The target is the protein clustered with ribosomal protein L32p from Caldisalinibacter kiritimatiensis.

Target sequence: MESGDILEVKKLKVDINELLQGVEIHQEIDEKLTIDNISVNGRDLEILEPIEIKADIYNTDDGIFLSGKLIYIYSENCARCLKEFKNKVETKISAKIVGKNEDIDEYEVIIYHSEGKFNLEDIVITFVNLSLPMRVLCKDDCKGLCPKCGKNLNEGECNCEVDNVDPRLEKLKELFD

Starting minibinder sequence: PVEQIIEGLRNDPKMYEIARRNWVEYDALPQMVSFLIRRFYGEPISKEERMRLYRRVRRLLRQ

Structure prediction before any mutation:
């Protein structure tokens, strides 16, 4: 680290100490985060634009809660025609914020703060992990690839002959999935 | 206690906007009702009063 003892350079942190002290009752997050890659279950996602997070943090009788939305755009491959495309996800997010070492509530997502601070980037990564779709098509009516020639049928017709399905070939395909 | 909270919400445009977006955009009205109780009343209310408040807040925020 250049002069690595001057300041600890930290990722974007959210400070809720005014909420904890009762000075404020509500706090807003409205941020766009540049995160180049996010790993989800061993898959590295290429994030194409800054990730947008908008949320409210507020104090209730039952604790401190966050609710909002997350929007991200990443490079995906169509599950049918295999073409690379931009996929956009917009998802609602919700969490309970608790202090480090507090008993864990039954809330779906828990954010832990240390002395009133937590890392916003970690929160975004968590919600990307929870919201990433498993199979995505480039469009709802994707025609896929021709099984004989591999032509992308969304880009035109192929002149492949009418299939005469051979039972032996069909059985062989099942063995290879 | 329901009327006090509703009147508080009517008279606070910033809180109205916060409550509305958390209902409409974020689907978090139950948590927002808990926040409004704390903000405008400051004491626990009965389950019956809470249900009445929930319905009143929904009606108010539809406008």
């Amino acid at each position: 680290m250049e002069s690595g003892d001057i300041l600890e350079v930290k990722k974007l942190k959210v400070d809720i100490n005014e909420l904890l002290q009762g000075v404020e009752i509500h706090q807003e997050i409205d941020e766009k985060l540049t995160i180049d890659n996010i790993s989800v279950n061993g898959r590295d996602l290429e994030i194409l634009e800054p990730i947008e997070i908008k949320a409210d943090i507020y104090n209730t009788d039952d604790g401190i809660f966050l609710s909002g939305k997350l929007i991200y755009i990443y490079s995906e491959n169509c599950a049918r025609c295999l073409k690379e495309f931009k996929n956009k996800v917009e998802t609602k997010i919700s969490a309970k914020i608790v202090g480090k070492n507090e008993d864990i509530d039954e809330y779906e997502v828990i954010i832990y703060h240390s002395e009133g601070k937590f890392n916003l980037e970690d929160i975004v990564i968590t919600f990307v992990n929870l919201s990433l779709p498993m199979r995505v098509l480039c469009k709802d009516d994707c025609k896929g690839l021709c099984p004989k020639c591999g032509k992308n049928l969304n880009e035109g017709e192929c002149n492949c002959e009418v299939d005469n399905v051979d039972p032996r070939l069909e059985k062989l395909k099942e063995l290879f999935d | 206690p329901v009327e006090q909270i509703i009147e508080g919400l009517r008279n606070d445009p910033k809180m109205y906007e916060i409550a509305r977006r958390n209902w409409v955009e974020y689907d978090a009205l139950p948590q927002m009702v808990s926040f409004l109780i704390r903000r405008f009343y400051g004491e626990p209310i009965s389950k019956e009063e809470r249900m009445r408040l929930y319905r009143r807040v929904r009606r108010l925020l539809r406008q």

The structures here are computed rather than measured, so every effect on binding is a prediction too.

Round 1. What does p.Tyr26Leu/p.Asp27Ala/p.Arg38Asn do to the starting binder?

Prediction: The modelled interaction gets much weaker. Originally, binder Tyr26 in helix 2 lies against target Ser67, Gly68 and Lys69, binder loop residue Asp27 touches target Lys92, and binder Arg38 in helix 3 hydrogen-bonds to target Asn59 and the Thr60 backbone. The variant cannot be placed reliably. Shrinking all three side chains may loosen both patches, but their separate effects are unknown.

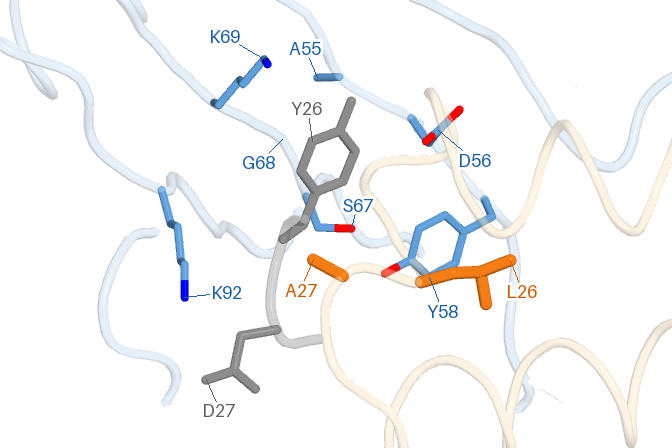
Binder p.Tyr26Leu/p.Asp27Ala overlaid on the earlier pose near target Ser67, Gly68, Lys69 and Lys92, with old side chains gray, new ones orange and target residues blue. Each close-up shows one of several predicted models, with close polar atoms joined by dashes; the discussion ignores those that don't recur across predictions.

Round 2. How does the starting binder respond to p.Gln31Pro in helix 3?

Prediction: This mutation is predicted to diminish binding. Proline keeps the glutamine's contacts with target Tyr58 and Phe65 but has no side-chain amide to hydrogen-bond with target Tyr107. Binder Ser34 gains a hydrogen bond to target Asp62, apparently too little to compensate. The starting design remains the running best.

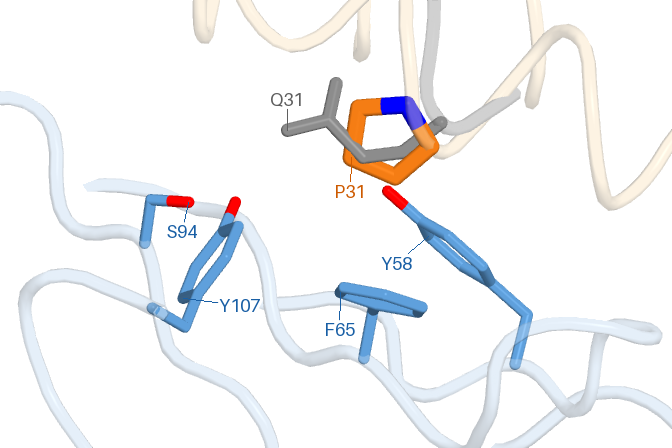
Binder p.Gln31Pro beside target Tyr58, Phe65 and Tyr107.

Round 3. What follows from p.Ile18Tyr/p.Arg21Tyr/p.Glu25Leu, all in the binder's helix 2?

Prediction: The combination is predicted to be highly damaging. Before the change, binder Ile18 rests on target His26, binder Arg21 forms salt bridges with target Glu28 and Asp56, and binder Glu25 only grazes target Lys69 and Lys92. No dependable arrangement emerges afterward. Losing the positive charge opposite two acidic side chains is a plausible cause, though this round does not isolate it.

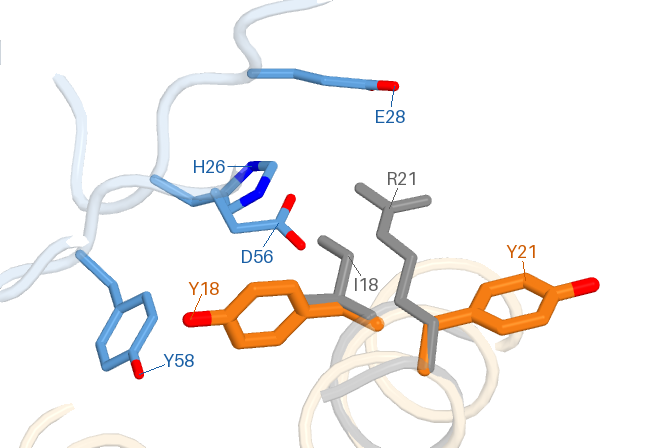
Binder p.Ile18Tyr/p.Arg21Tyr superimposed on the earlier pose, with target His26, Glu28 and Asp56.

Round 4. Does exchanging one positive side chain for another, with p.Arg38Lys, matter to the binder?

Prediction: The exchange is predicted to boost binding. Arginine hydrogen-bonds to target Asn59 and the Thr60 backbone. Lysine gives up those bonds, stays against Thr60 and forms a salt bridge with Asp61 in the same target loop. Pairing charges directly seems to suit this acidic loop. The variant becomes the running best.

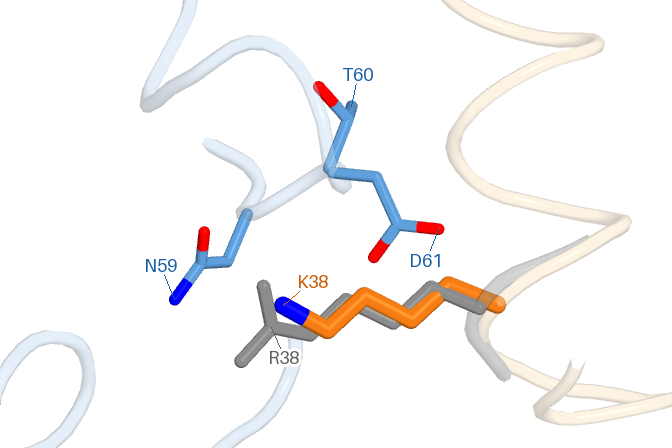
Binder p.Arg38Lys with target Asn59, Thr60 and Asp61.

Round 5. With Lys38 in place, how does the binder fare with p.Val24Ile/p.Gln31Pro/p.Met32Ile?

Prediction: The modelled interaction gets weaker, and the mutations are dropped. Binder position 24 in helix 2 has no lasting contact with either side chain. Binder Pro31 again keeps target Tyr58 and Phe65 while losing the bond to Tyr107, and binder Ile32 touches target Tyr58 as methionine does. The missing hydrogen bond may contribute, as may the altered shape at position 32.

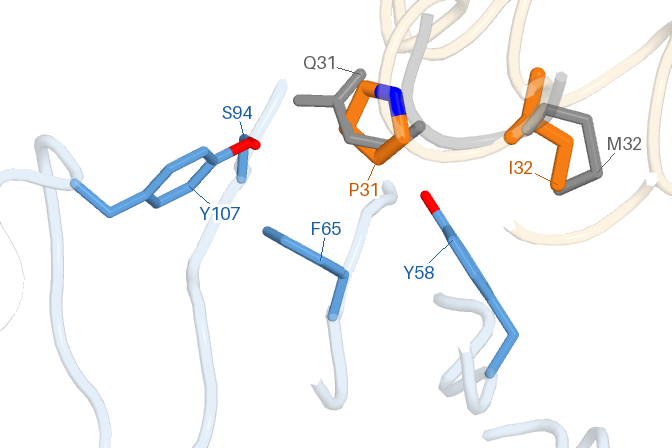
Binder p.Gln31Pro/p.Met32Ile near target Tyr58, Phe65 and Tyr107.

Round 6. What does p.Met32Ile do alone in the binder's helix 3?

Prediction: It is predicted to diminish binding sharply. Both side chains touch target Tyr58, so the contacts do not explain the loss. Flexible methionine may fit the aromatic ring in a way that isoleucine, branched near the backbone, cannot. The milder loss in round 5 suggests that the cost depends on the accompanying residues.

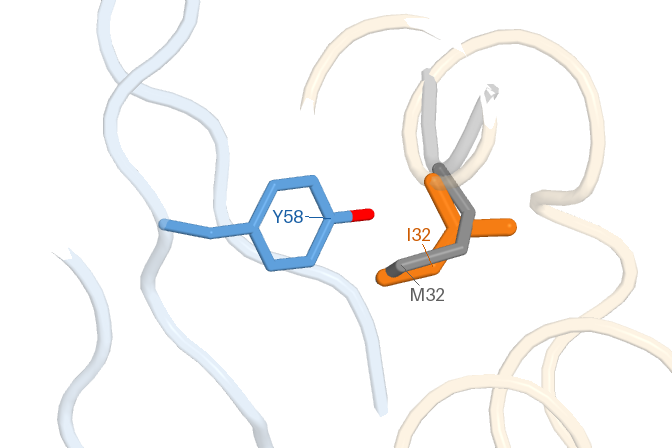
Binder p.Met32Ile next to target Tyr58.

Round 7. What happens when the running best receives p.Arg21Gln?

Prediction: The modelled interaction becomes far weaker. Binder Arg21 pairs with Glu28 and Asp56 on the target's strands, whereas the glutamine variant has no trustworthy placement. Glutamine can hydrogen-bond but is shorter and neutral, suggesting that polarity alone does not satisfy this acidic pair.

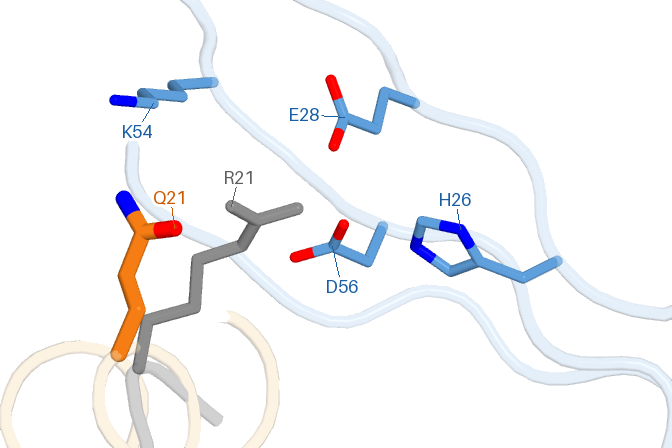
Binder p.Arg21Gln with target His26, Glu28, Lys54 and Asp56.

Round 8. What is the effect of p.Leu29Gly/p.Gln31Pro/p.Arg39Lys in the binder's helix 3?

Prediction: Together they are predicted to be advantageous, and all three join Lys38 in the running best. Binder position 29 has no persistent target contact before or after. Binder Pro31 retains target Tyr58 and Phe65 without the Tyr107 bond, and binder Lys39 lies against target Ile25 as arginine does. These contacts leave the gain unexplained. Since proline alone is unfavorable in round 2, its new surroundings may accommodate it better, but no single mutation can take the credit.

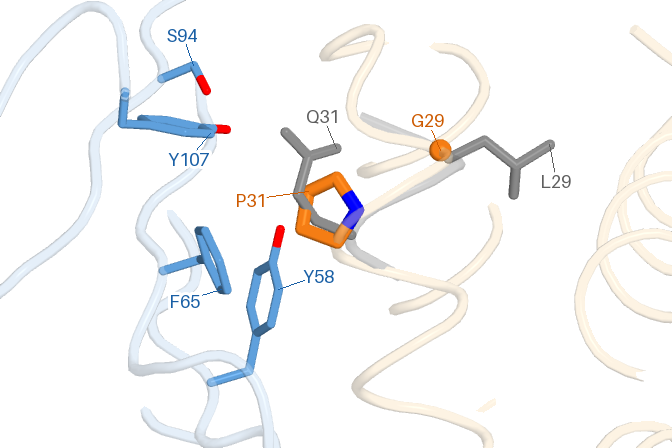
Binder p.Leu29Gly/p.Gln31Pro with target Tyr58, Phe65 and Tyr107.

Round 9. How does this running best respond to p.Arg21His/p.Phe35Tyr/p.Lys38Arg?

Prediction: The set is predicted to diminish binding greatly. It replaces the binder arginine that pairs with target Glu28 and Asp56, adds a hydroxyl to a helix 3 ring lying against target Ile25, His26 and Tyr58, and removes the lysine that pairs with target Asp61. The new geometry is uncertain. Rounds 4 and 7 cast suspicion on binder positions 38 and 21, leaving the tyrosine's effect unknown.

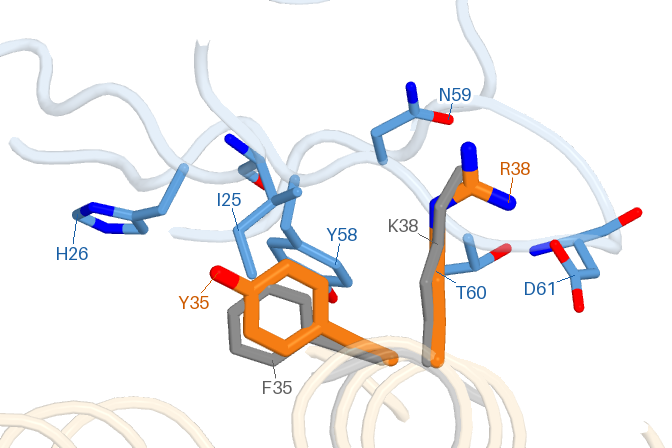
Binder p.Phe35Tyr/p.Lys38Arg overlaid on the earlier pose near target Ile25, His26, Tyr58 and Asp61.

Round 10. What does the binder mutation p.Arg21His do by itself?

Prediction: Histidine is predicted to be severely damaging. The salt bridges to target Glu28 and Asp56 disappear, and no stable contact replaces them. Shorter and mostly uncharged at neutral pH, histidine probably shares glutamine's shortcomings. This mutation could suffice to explain round 9.

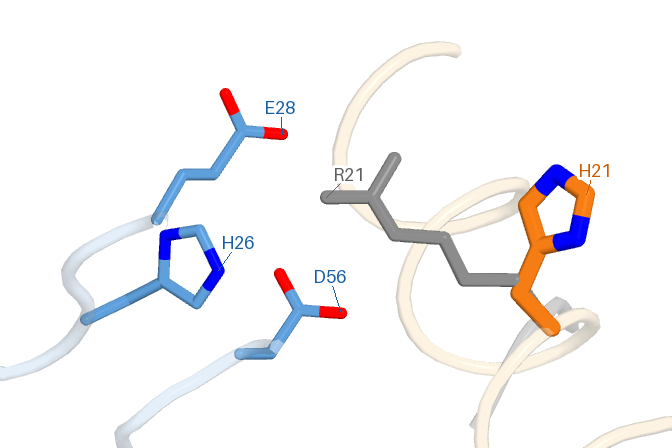
Binder p.Arg21His with target His26, Glu28 and Asp56.

Round 11. Does p.Ile18Val, in the binder's helix 2, make a difference?

Prediction: Valine is predicted to be tolerated, with binding about unchanged. Although one carbon smaller, it still rests on target His26, so that carbon appears to add little. The running best keeps isoleucine.

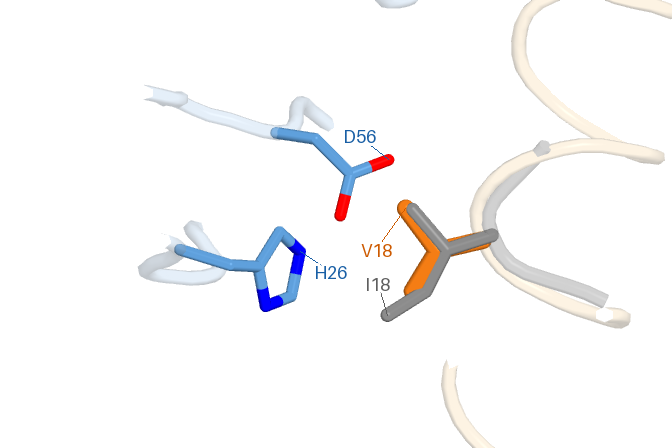
Binder p.Ile18Val near target His26 and Asp56.

Round 12. What comes of introducing p.Glu25Ile/p.Met32Arg/p.Phe35Met into the binder?

Prediction: The modelled interaction weakens greatly. In the running best, Glu25 merely brushes target Lys92, while binder Met32 and Phe35 both meet target Tyr58. The variant has no convincing bound position. Adding a charge and removing an aromatic ring may disrupt this largely nonpolar cluster, although neither change is tested alone.

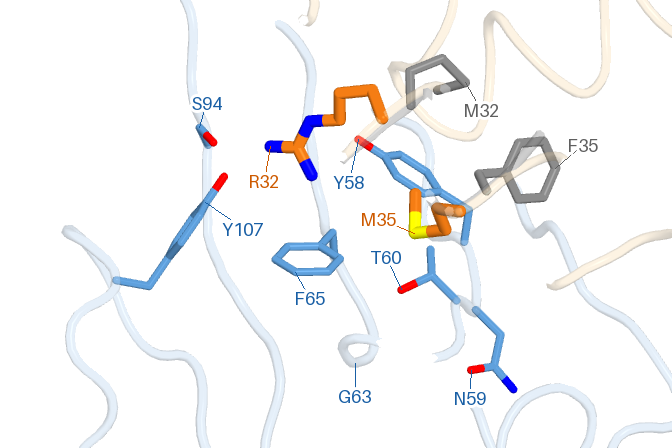
Binder p.Met32Arg/p.Phe35Met superimposed on the earlier pose, with target Tyr58, Thr60 and Phe65.

Round 13. How does p.Asn22Asp/p.Tyr26Asp/p.Ala28Leu, in helix 2 and the following loop, affect the binder?

Prediction: These mutations are predicted to be very damaging. Beforehand, binder Asn22 hydrogen-bonds to target Asp56 and Ser67, binder Tyr26 covers target Ser67 through Lys69, and binder Ala28 skims target Tyr58 and Ser67. The new contacts cannot be assigned with confidence. The added negative charges may repel target Asp56, and the lost ring or bulkier leucine could also matter.

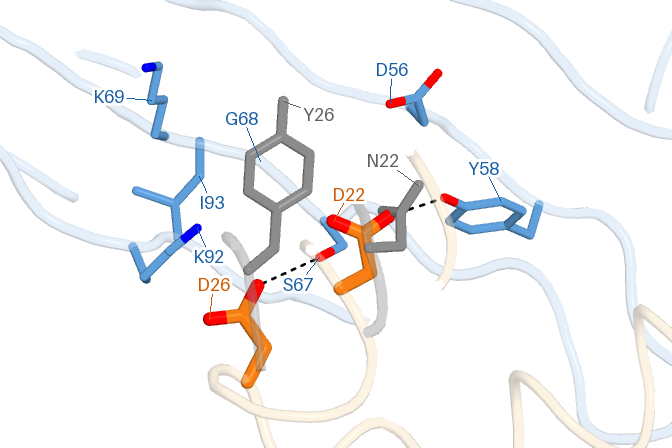
Binder p.Asn22Asp/p.Tyr26Asp with target Asp56, Ser67, Gly68 and Lys69.

Round 14. What should be expected of a binder carrying p.Ile18Thr/p.Arg21His/p.Pro31Val?

Prediction: Binding is predicted to diminish steeply. In the running best, Ile18 meets target His26, Arg21 bridges the target's acidic pair, and Pro31 touches target Tyr58 and Phe65. The variant's placement is unreliable. Histidine alone is costly in round 10, so little can be inferred about threonine or valine.

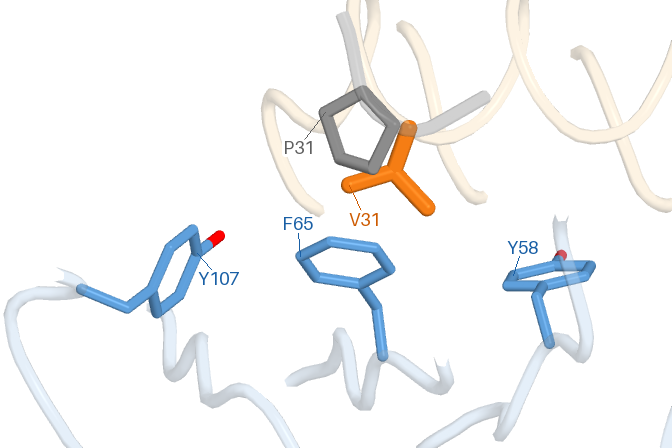
Binder p.Pro31Val beside target Tyr58, Phe65 and Tyr107.

Round 15. What does p.Glu49Leu do in the binder's helix 4?

Prediction: The modelled interaction stays about as strong. Neither side chain engages the target consistently, which probably explains why removing the charge matters little. Elsewhere, binder Lys38 loses its packing against target Asn59 without evident cost. The mutation is not carried forward.

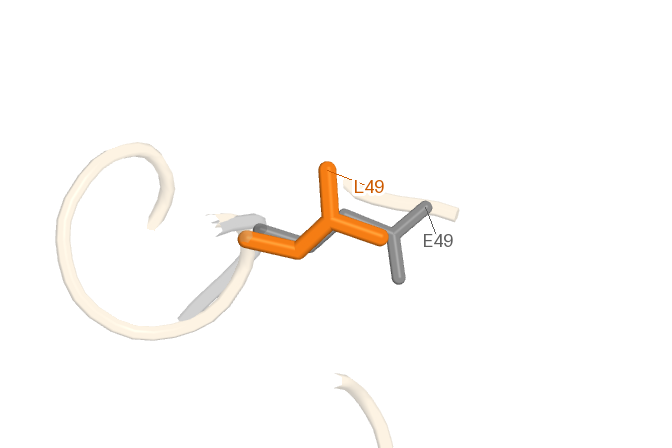
Binder p.Glu49Leu, with no target residue near enough to draw.

Round 16. How does the running best fare with p.Tyr26Arg/p.Phe35Met/p.Lys38Thr?

Prediction: The trio is predicted to be strongly damaging. Binder Arg26 forms a salt bridge with target Asp56, hydrogen-bonds to the target's Ser67 backbone and touches its Gly68, but lacks tyrosine's packing against target Ser67 and Lys69. Binder Met35 keeps target Ile25 and Tyr58 while losing His26. Binder Thr38 trades target Asn59, Thr60 and Asp61 for Ile25, and binder Pro31 loses target Phe65. The new polar bonds apparently cannot repay such widespread losses.

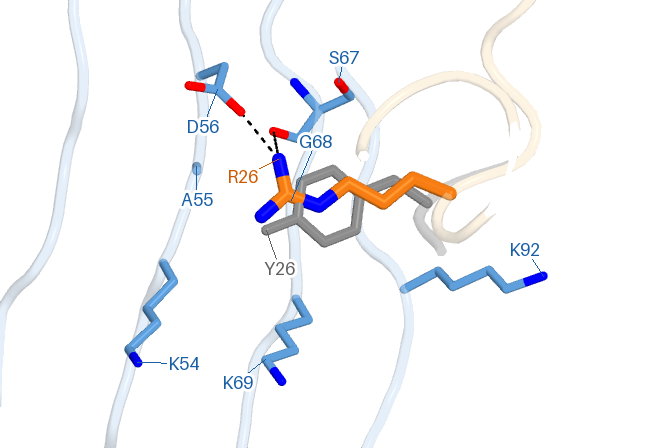
Binder p.Tyr26Arg with target Asp56, Ser67, Gly68 and Lys69.

Round 17. What results from the binder mutations p.Arg21Met/p.Lys38Met/p.Arg50Asn?

Prediction: A much weaker modelled interaction results. All three original binder residues form salt bridges: Arg21 with target Glu28 and Asp56, Lys38 with target Asp61, and Arg50 in helix 4 with target Asp62. Neutral replacements cannot do so, and no well-defined complex emerges. Lost charge pairing is the likely cause, though position 21 alone might account for the outcome.

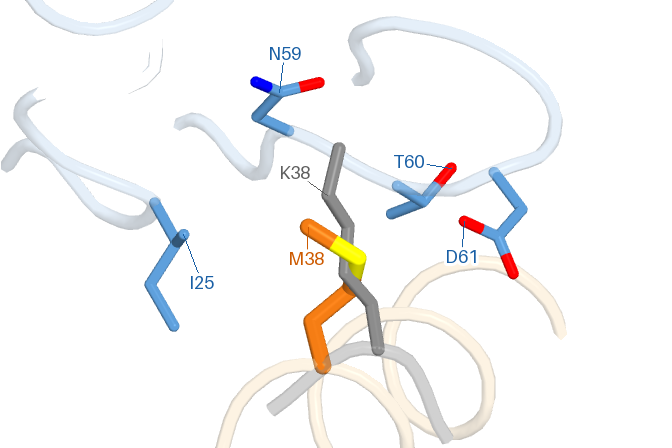
Binder p.Lys38Met near target Ile25, Asn59, Thr60 and Asp61.

Round 18. What does p.Tyr26Arg do to the binder on its own?

Prediction: It is predicted to diminish binding drastically. Where tyrosine lies across target Ser67, Gly68 and Lys69, arginine finds no lasting partner. The binder shifts, and its Pro31 loses contact with target Tyr58. Arginine thus accompanies a large loss both with the salt bridge of round 16 and without it, suggesting that a flat ring better suits the strand around target Gly68.

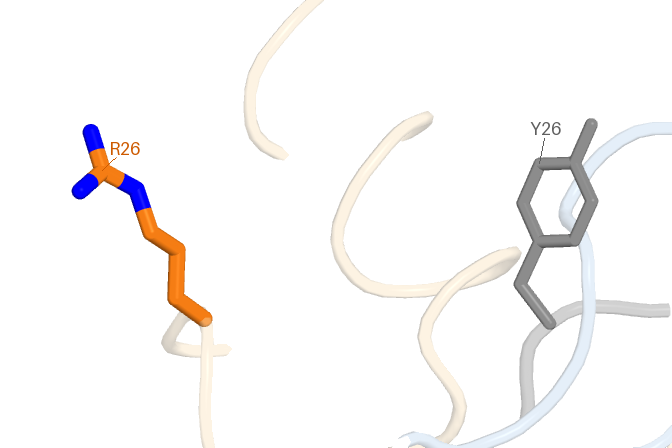
Binder p.Tyr26Arg with the earlier binder overlaid on the new pose and no target residue close enough to show.

The overall best design comes from round 8 and carries p.Leu29Gly/p.Gln31Pro/p.Arg38Lys/p.Arg39Lys. It is predicted to bind far better than the starting design, and its interface is modelled with confidence.

Final sequence: PVEQIIEGLRNDPKMYEIARRNWVEYDAGPPMVSFLIKKFYGEPISKEERMRLYRRVRRLLRQ

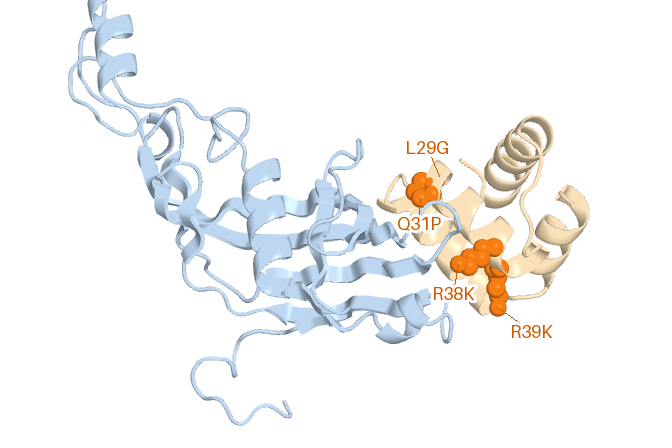
The whole final complex, with the target pale blue, the binder pale orange and side chains that differ from the start as orange spheres.

The predictions favor a binder that combines positive charges opposite the target's acidic patches with aromatic and nonpolar packing across its strands. Single mutations give the clearest support to three binder residues: Arg21, long and charged, for target Glu28 and Asp56; Tyr26, a broad ring, over target Ser67 through Lys69; and Met32, flexible and unbranched, against target Tyr58. At binder position 38, lysine is preferred to arginine and pairs with target Asp61. At binder position 18, either isoleucine or valine serves against target His26.

The models also support, without separate tests, an aromatic binder Phe35 against target Ile25, His26 and Tyr58, a neutral binder Asn22 bonding to target Asp56 and Ser67, and binder Ser34 and Arg50 engaging target Asp62. Binder Pro31 is favored only as part of the set with Gly29 and Lys39.

In the binder, the predictions argue against shortening and neutralizing Arg21, replacing the Tyr26 ring with arginine, or putting isoleucine at position 32. Less directly, they disfavor acidic side chains facing target Asp56 and a charge beside target Tyr58.